Researcher: The target is a DUF4145 domain-containing protein from Paenibacillus: MWISKANLNLNDLIDKQYLLYSALSRIYSCYDKISRYLANHYPEYSDIKYFQDFEKISTKSSMVNIIKEVLNDKQYKLLNELRNDIYHNLRAGALHGDEGLKYYNNYLFIIVFENTKKIFDLIEYLSIKSNHKVGRNEPCPCGSRLKYKKCCG

The starting design is a 90-residue minibinder: NEEDKEKIEIELVLFLYELVVDLEFFIQGDFVDDPDDENREERLDKRLKELPRLKKRFKRIREEYEMYLKENLEEIKKAIKEFEKDKKKN

Predicted starting complex, target first:
Amino acid sequence: MWISKANLNLNDLIDKQYLLYSALSRIYSCYDKISRYLANHYPEYSDIKYFQDFEKISTKSSMVNIIKEVLNDKQYKLLNELRNDIYHNLRAGALHGDEGLKYYNNYLFIIVFENTKKIFDLIEYLSIKSNHKVGRNEPCPCGSRLKYKKCCG
Amino acid sequence: NEEDKEKIEIELVLFLYELVVDLEFFIQGDFVDDPDDENREERLDKRLKELPRLKKRFKRIREEYEMYLKENLEEIKKAIKEFEKDKKKN
């Protein structure tokens, strides 16, 4: 009988839940894509496969400290927990009816939103760090308008 | 009204989802560096111009979400407590 009450709003609420779990999965993938970038460009991280592998890195690097701050953040931990138990958590949302499903979707939204912010922060940090050294194709700092590799490089 | 509120919530979910999709492609395609790509520096420069546009979209979502959150905070807190209580029983 709970199903008949849920059906009044079910299509919108289910659509939101599918979108939010899909976004959650994609954000989780973004963390791992960032870790693959780091493994490809920093020999000391060549054995890193997943973002969580950075917990094993004993280091004094600002980069690793920033990553570990994310790994210890509540919103990342909730993302990881939900990703690891999607079937159980999806079922829990559906069993709470229309009002429960609405607030469960808000819970998912918060987790996705806060982790999206963390992804932007990581990308911005990595973008700044790569620019501390003049890339071969970057404009030369001497002001010639030539690429660094063709001027001072 | 309640119908307008629910429509705005759906639009926020869609905007966030679309942003996350575009962000994932940005990271996969242009941020994740391919050292064998002869055009890698040119593609990176082109994509760095895209990052501010993505951040601007996220800022708009943030502004609308913070307004929504302010209006719905107590209901959201209640739902979070109920969800966390159910997880402990399972």

How does it sit?

Modeller: Every structure and binding effect here is a model's prediction, with no assay behind it. The binder's first helix lies across target Leu19, Ala23 and Ile27, with Glu9 pairing with target Lys16, and Glu24 with target Arg26 and Lys33. Its second helix covers target Phe109, Phe113 and Phe120, and its third reaches target Tyr103, Tyr104 and Tyr107.

Researcher: In round one, L14D, Y17F and F83D would impair recognition of the target. True?

Modeller: Not true; predicted recognition stays steady. Binder Asp14 forms a salt bridge with target Lys16, and Phe17 keeps the tyrosine's packing on target Leu19, Ser22 and Ala23. Asp83 gives up the phenylalanine's contacts with target Tyr104 and Tyr107, and the pose shifts. Gains and losses may cancel. The starting design remains the working design.

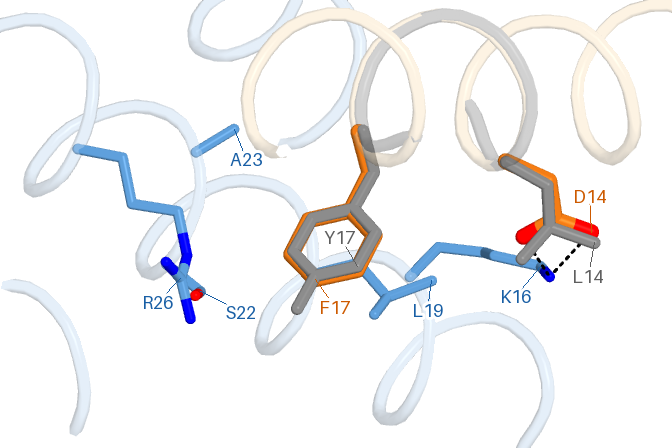
Y17F and L14D near target Lys16, Leu19, Ser22, Ala23 and Arg26, with old side chains gray, new ones orange and target residues blue. Dashes in these pictures mark polar contacts in a single prediction; only those that persist from model to model count as bonds in the text.

Researcher: Do F58I, K81D and K89L weaken the interaction?

Modeller: No, it is predicted to tighten, and this becomes the working design. On the second helix, Ile58 retains the ring's contacts with target Phe113, Lys117 and Phe120 but leaves Thr116, which binder Leu19 now touches. Binder Tyr17 gains a hydrogen bond to target Arg26. The smaller side chain may let the helices settle, though the other substitutions, despite making no steady contact, could also contribute.

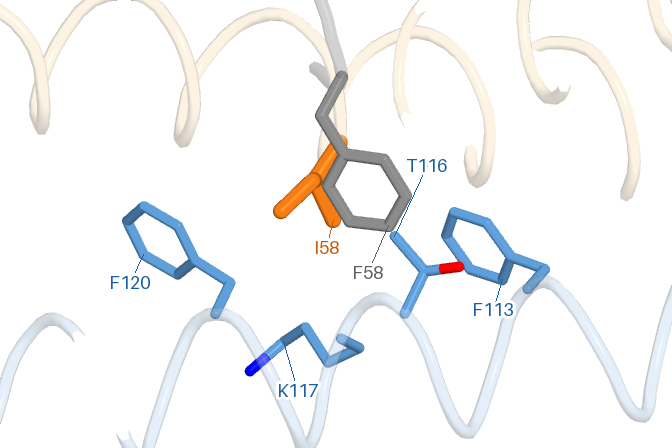
F58I beside target Phe113, Thr116, Lys117 and Phe120.

Researcher: Could F31Y and E41L give a tighter hold?

Modeller: No, a looser hold is predicted, so neither is kept. Phe31, at the end of the first helix, packs against target Tyr37, Ile123 and Leu126, whereas tyrosine finds no lasting contact. Its hydroxyl may suit that greasy patch poorly. Leu41 reaches target Pro139, but nearby binder Leu44, Asp45 and Leu48 lose their partners, so either substitution could be responsible.

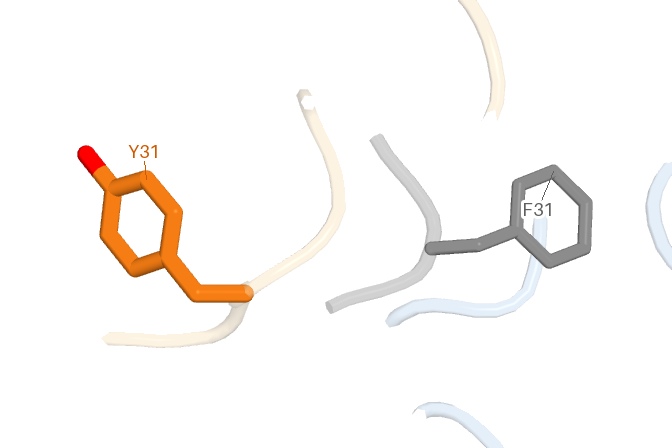
F31Y, with the old binder laid onto the new pose and no target residue close enough to draw.

Researcher: If we introduce E24Q and I61L, should we expect improvement?

Modeller: No, expect no meaningful change. Gln24 trades the salt bridges to target Arg26 and Lys33 for a hydrogen bond to Arg26, suggesting that a neutral polar group can serve here. Leu61 stays on target Phe113 but leaves Phe109. The working design stands.

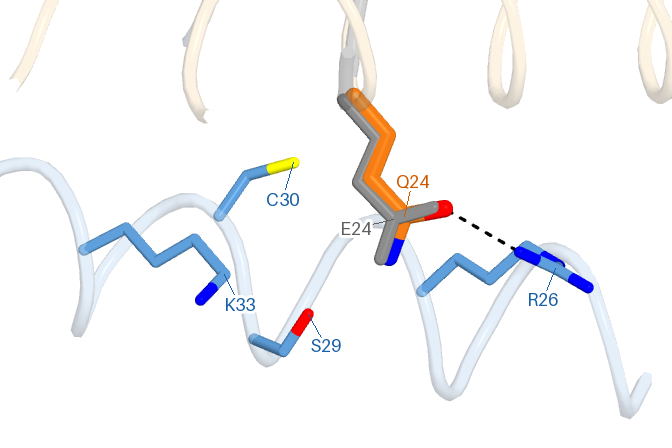
E24Q among target Arg26, Ser29, Cys30 and Lys33.

Researcher: Do R40A, Y68A and E84L make the binder stickier?

Modeller: No, it is predicted to be about equally sticky, and they are set aside. Binder Arg40 has no steady partner, and Tyr68 only grazes target Lys102, so alanine removes little contact. On the third helix, Leu84 replaces a salt bridge to target Lys74 with packing against that lysine, while still touching target Leu78.

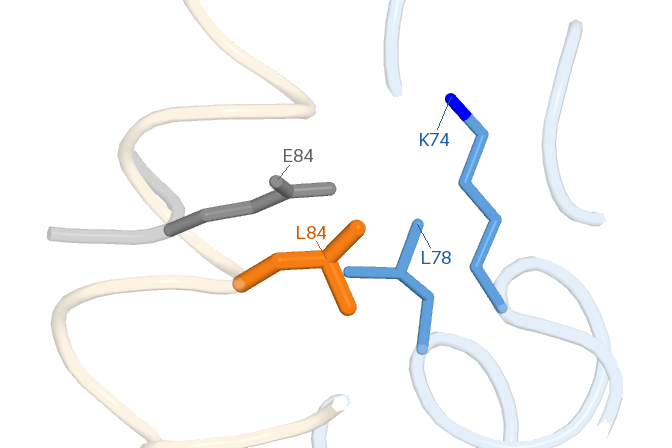
E84L near target Lys74 and Leu78, with the old binder laid onto the new pose.

Researcher: L14D with E64T would impair recognition. True?

Modeller: True, the prediction is impaired recognition, so both are dropped. Asp14 abandons leucine's packing on target Leu19 and pairs with target Lys16, while binder Glu6 and Glu9 lose their bridges to that lysine. The acids may be competing. Position 64 contacts nothing steadily either way. Since L14D also appears in the neutral first round, its cost may depend on context.

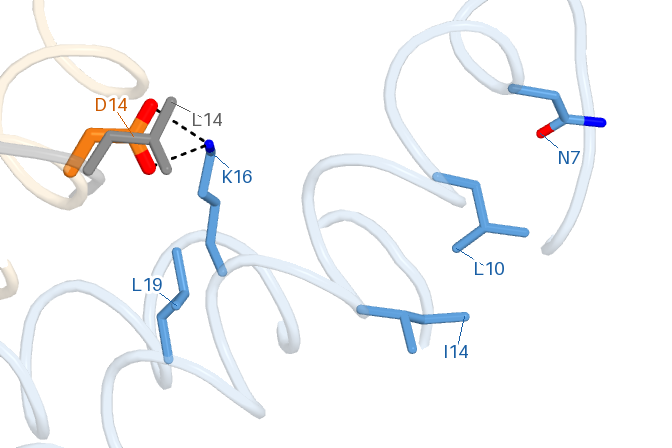
L14D near target Asn7, Leu10, Ile14, Lys16 and Leu19.

Researcher: Do I61T and E84T weaken the interaction?

Modeller: No, it is essentially unaffected in the prediction. Thr61 keeps target Phe113 and loses Phe109, as leucine does. Thr84 rests on target Lys74, without glutamate's salt bridge or its contact with target Leu78. Both positions seem forgiving, and the working design is unchanged.

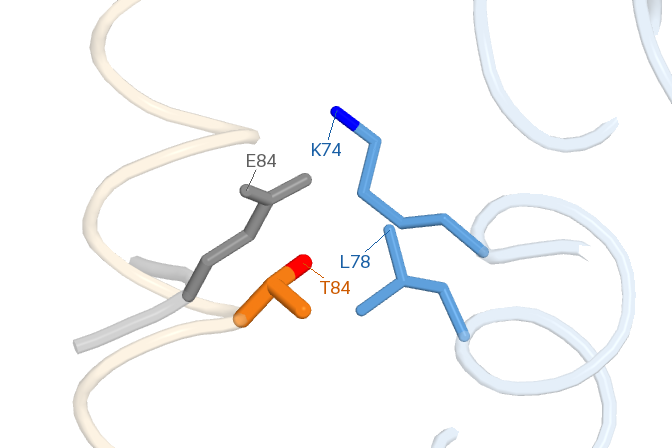
E84T near target Lys74 and Leu78, with the old binder laid onto the new pose.

Researcher: Could L51F and Y65W tighten the hold?

Modeller: No, the predicted hold is far looser, and neither is kept. Phe51 adds target Ile123 to leucine's contacts with Phe120 and Glu124. Trp65 still covers target Phe109 and Ile110 but loses tyrosine's hydrogen bonding to Asn106. The pose shifts, and binder Ile10 and Val13 lose packing. Enlarging both sites on the second helix may unseat the binder.

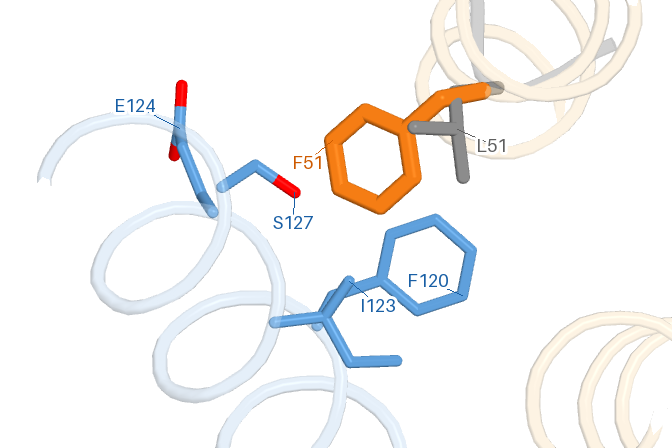
L51F beside target Phe120, Ile123, Glu124 and Ser127.

Researcher: If we introduce F26S, P35R and E84F, should the binder improve?

Modeller: No, expect much the same binding. Ser26 gives up the ring's contact with target Ile123, and loop position 35 stays clear of the interface. Phe84 lies against target Lys74 and Lys77 in place of the salt bridge, which again looks dispensable. Nothing carries forward.

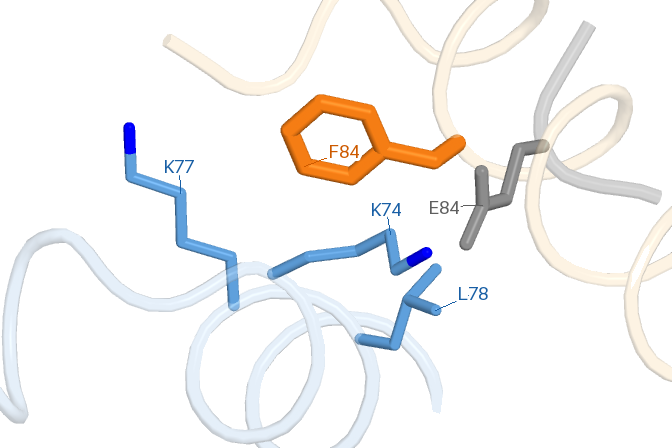
E84F near target Lys74, Lys77 and Leu78, with the old binder laid onto the new pose.

Researcher: Do R47E and I76N make it stickier?

Modeller: No, it is predicted to be less sticky, so the working design stays. Glu47 hydrogen-bonds to target Ser127, which arginine only brushes. Asn76 hydrogen-bonds to target Asn106 but forfeits isoleucine's packing there and on Tyr103. Binder Glu6 and Glu9 also lose target Lys16. Exposed hydrogen bonds compete with water, so they may not repay these losses.

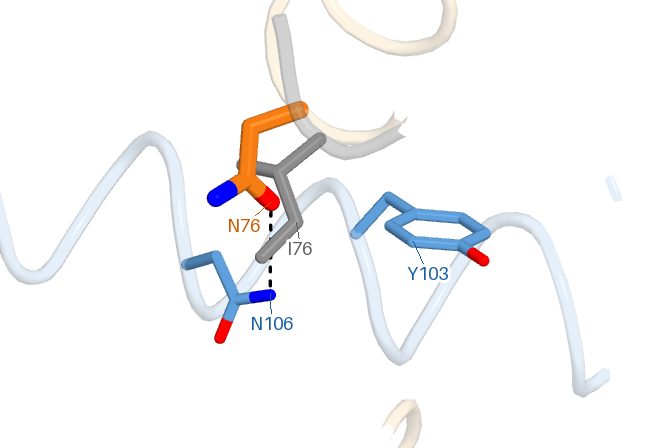
I76N beside target Tyr103 and Asn106.

Researcher: L19W and R60W would impair recognition. True?

Modeller: True, predicted recognition falls sharply, and both are discarded. Binder Leu19 touches target Thr116, and tryptophan extends to Phe113 and Lys117 as well. Position 60 has no steady contact before or after. Salt bridges from binder Asp45 to target Lys133 and binder Arg62 to target Glu114 disappear. Crowding at the centre is plausible, but the contacts do not explain so large a fall.

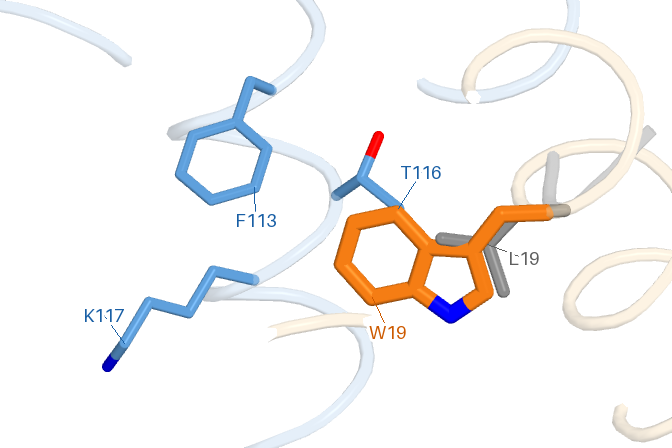
L19W against target Phe113, Thr116 and Lys117.

Researcher: Do E9L and Y65W weaken the interaction?

Modeller: No, the modelled interaction is essentially unaffected, and neither is adopted. Leu9 packs on target Lys16 instead of pairing with its charge. Trp65 touches target Asn106, Phe109 and Ile110 without tyrosine's hydrogen bonding. So Y65W is not always costly, and its company seems to matter.

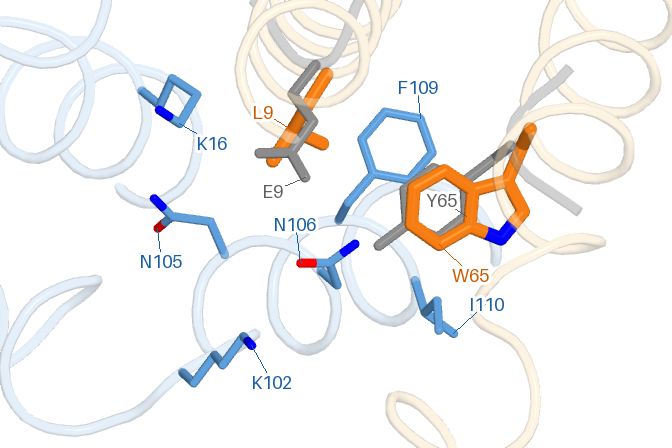
Y65W and E9L near target Lys16, Lys102, Asn105, Asn106, Phe109 and Ile110.

Researcher: Could L54F and L69T give a tighter hold?

Modeller: Yes, a tighter hold is predicted, making this the working design. Phe54, like leucine, meets target Phe120, perhaps with a broader ring-to-ring contact. Position 69 only skims target Asn106 either way. Farther along, binder Asn72, Phe83 and Lys87 gain packing on target Tyr103, Leu101 and Leu78, respectively. Neither substitution can be credited alone.

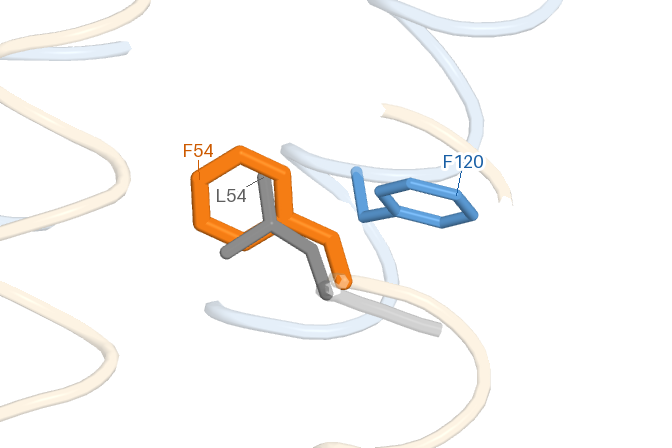
L54F beside target Phe120.

Researcher: If we introduce E9A, F31L and L51F, should we expect improvement?

Modeller: No, expect no real difference. Ala9 still touches target Lys16 but loses the salt bridge. Leu31 keeps target Tyr37 and Ile123 but not Leu126, while Phe51 adds target Ile123 and Ser127, possibly compensating. L51F is tolerated here, so its earlier pairing with Y65W may be what causes trouble. The working design stands.

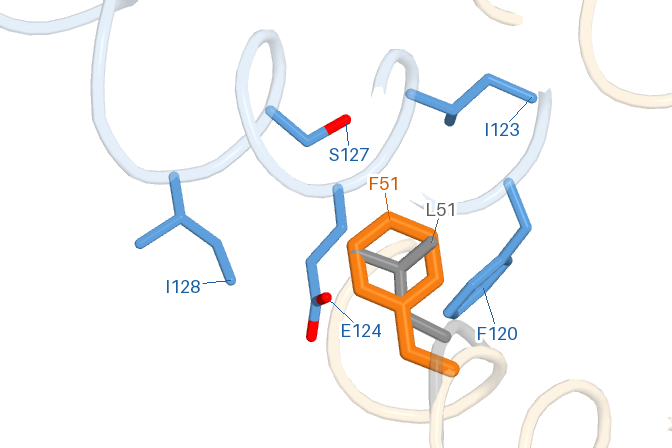
L51F near target Phe120, Ile123, Glu124, Ser127 and Ile128.

Researcher: Do E3V and F31L make the binder stickier?

Modeller: No, the prediction is less sticky, and they are not kept. Position 3 has no steady contact in either form. Leu31 now holds only target Tyr37, losing Ile123 and Leu126. Without Phe51 alongside, the smaller side chain may leave this patch underfilled, though E3V could contribute.

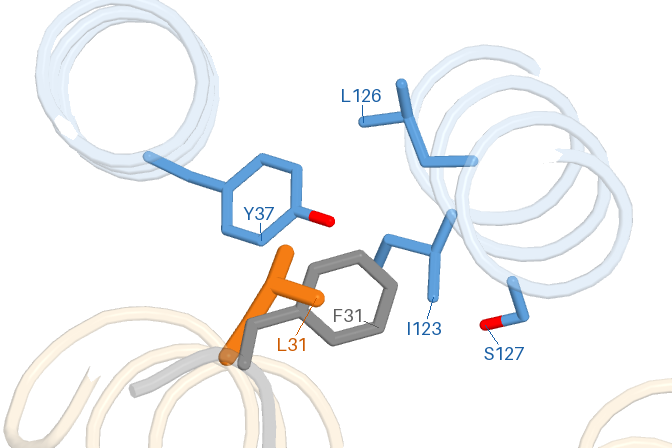
F31L near target Tyr37, Ile123, Leu126 and Ser127.

Researcher: Which design comes out best?

Modeller: The one carrying L54F, F58I, L69T, K81D and K89L. Its predicted binding is far better than the starting design's, with a confidently modelled interface: NEEDKEKIEIELVLFLYELVVDLEFFIQGDFVDDPDDENREERLDKRLKELPRFKKRIKRIREEYEMYTKENLEEIKKAIDEFEKDKKLN

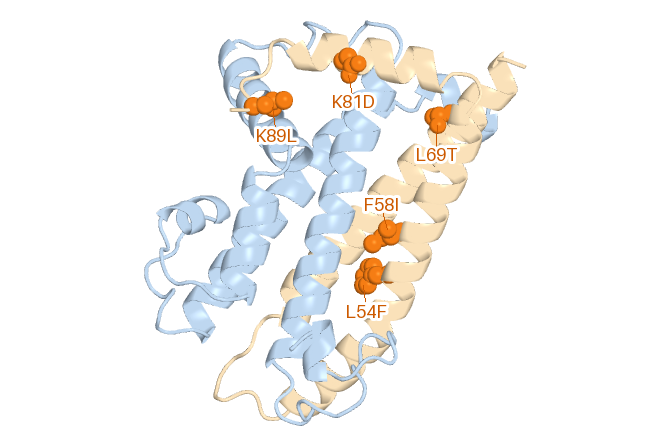
The final complex, with the target pale blue, the binder pale orange and side chains that differ from the start as orange spheres.

Researcher: What does this target want from a binder?

Modeller: The predictions favor a hydrophobic core of binder Val13, Leu16, Leu19, Val20 and Ile27, with Ile58 and Phe54 covering target Phe113 and Phe120. They favor phenylalanine at binder position 31 against target Tyr37, Ile123 and Leu126, and nonpolar packing at 76 near target Tyr103. At the rim, binder Glu6, Glu9 and Glu24 meet positive charges, though 9 and 24 accept neutral replacements, and 61 and 84 are permissive.

Though every substitution is seen only in combination, the predictions argue against tryptophan at binder position 19, large rings at both 51 and 65, tyrosine at 31, and trading packing for polar contacts at 14 or 76.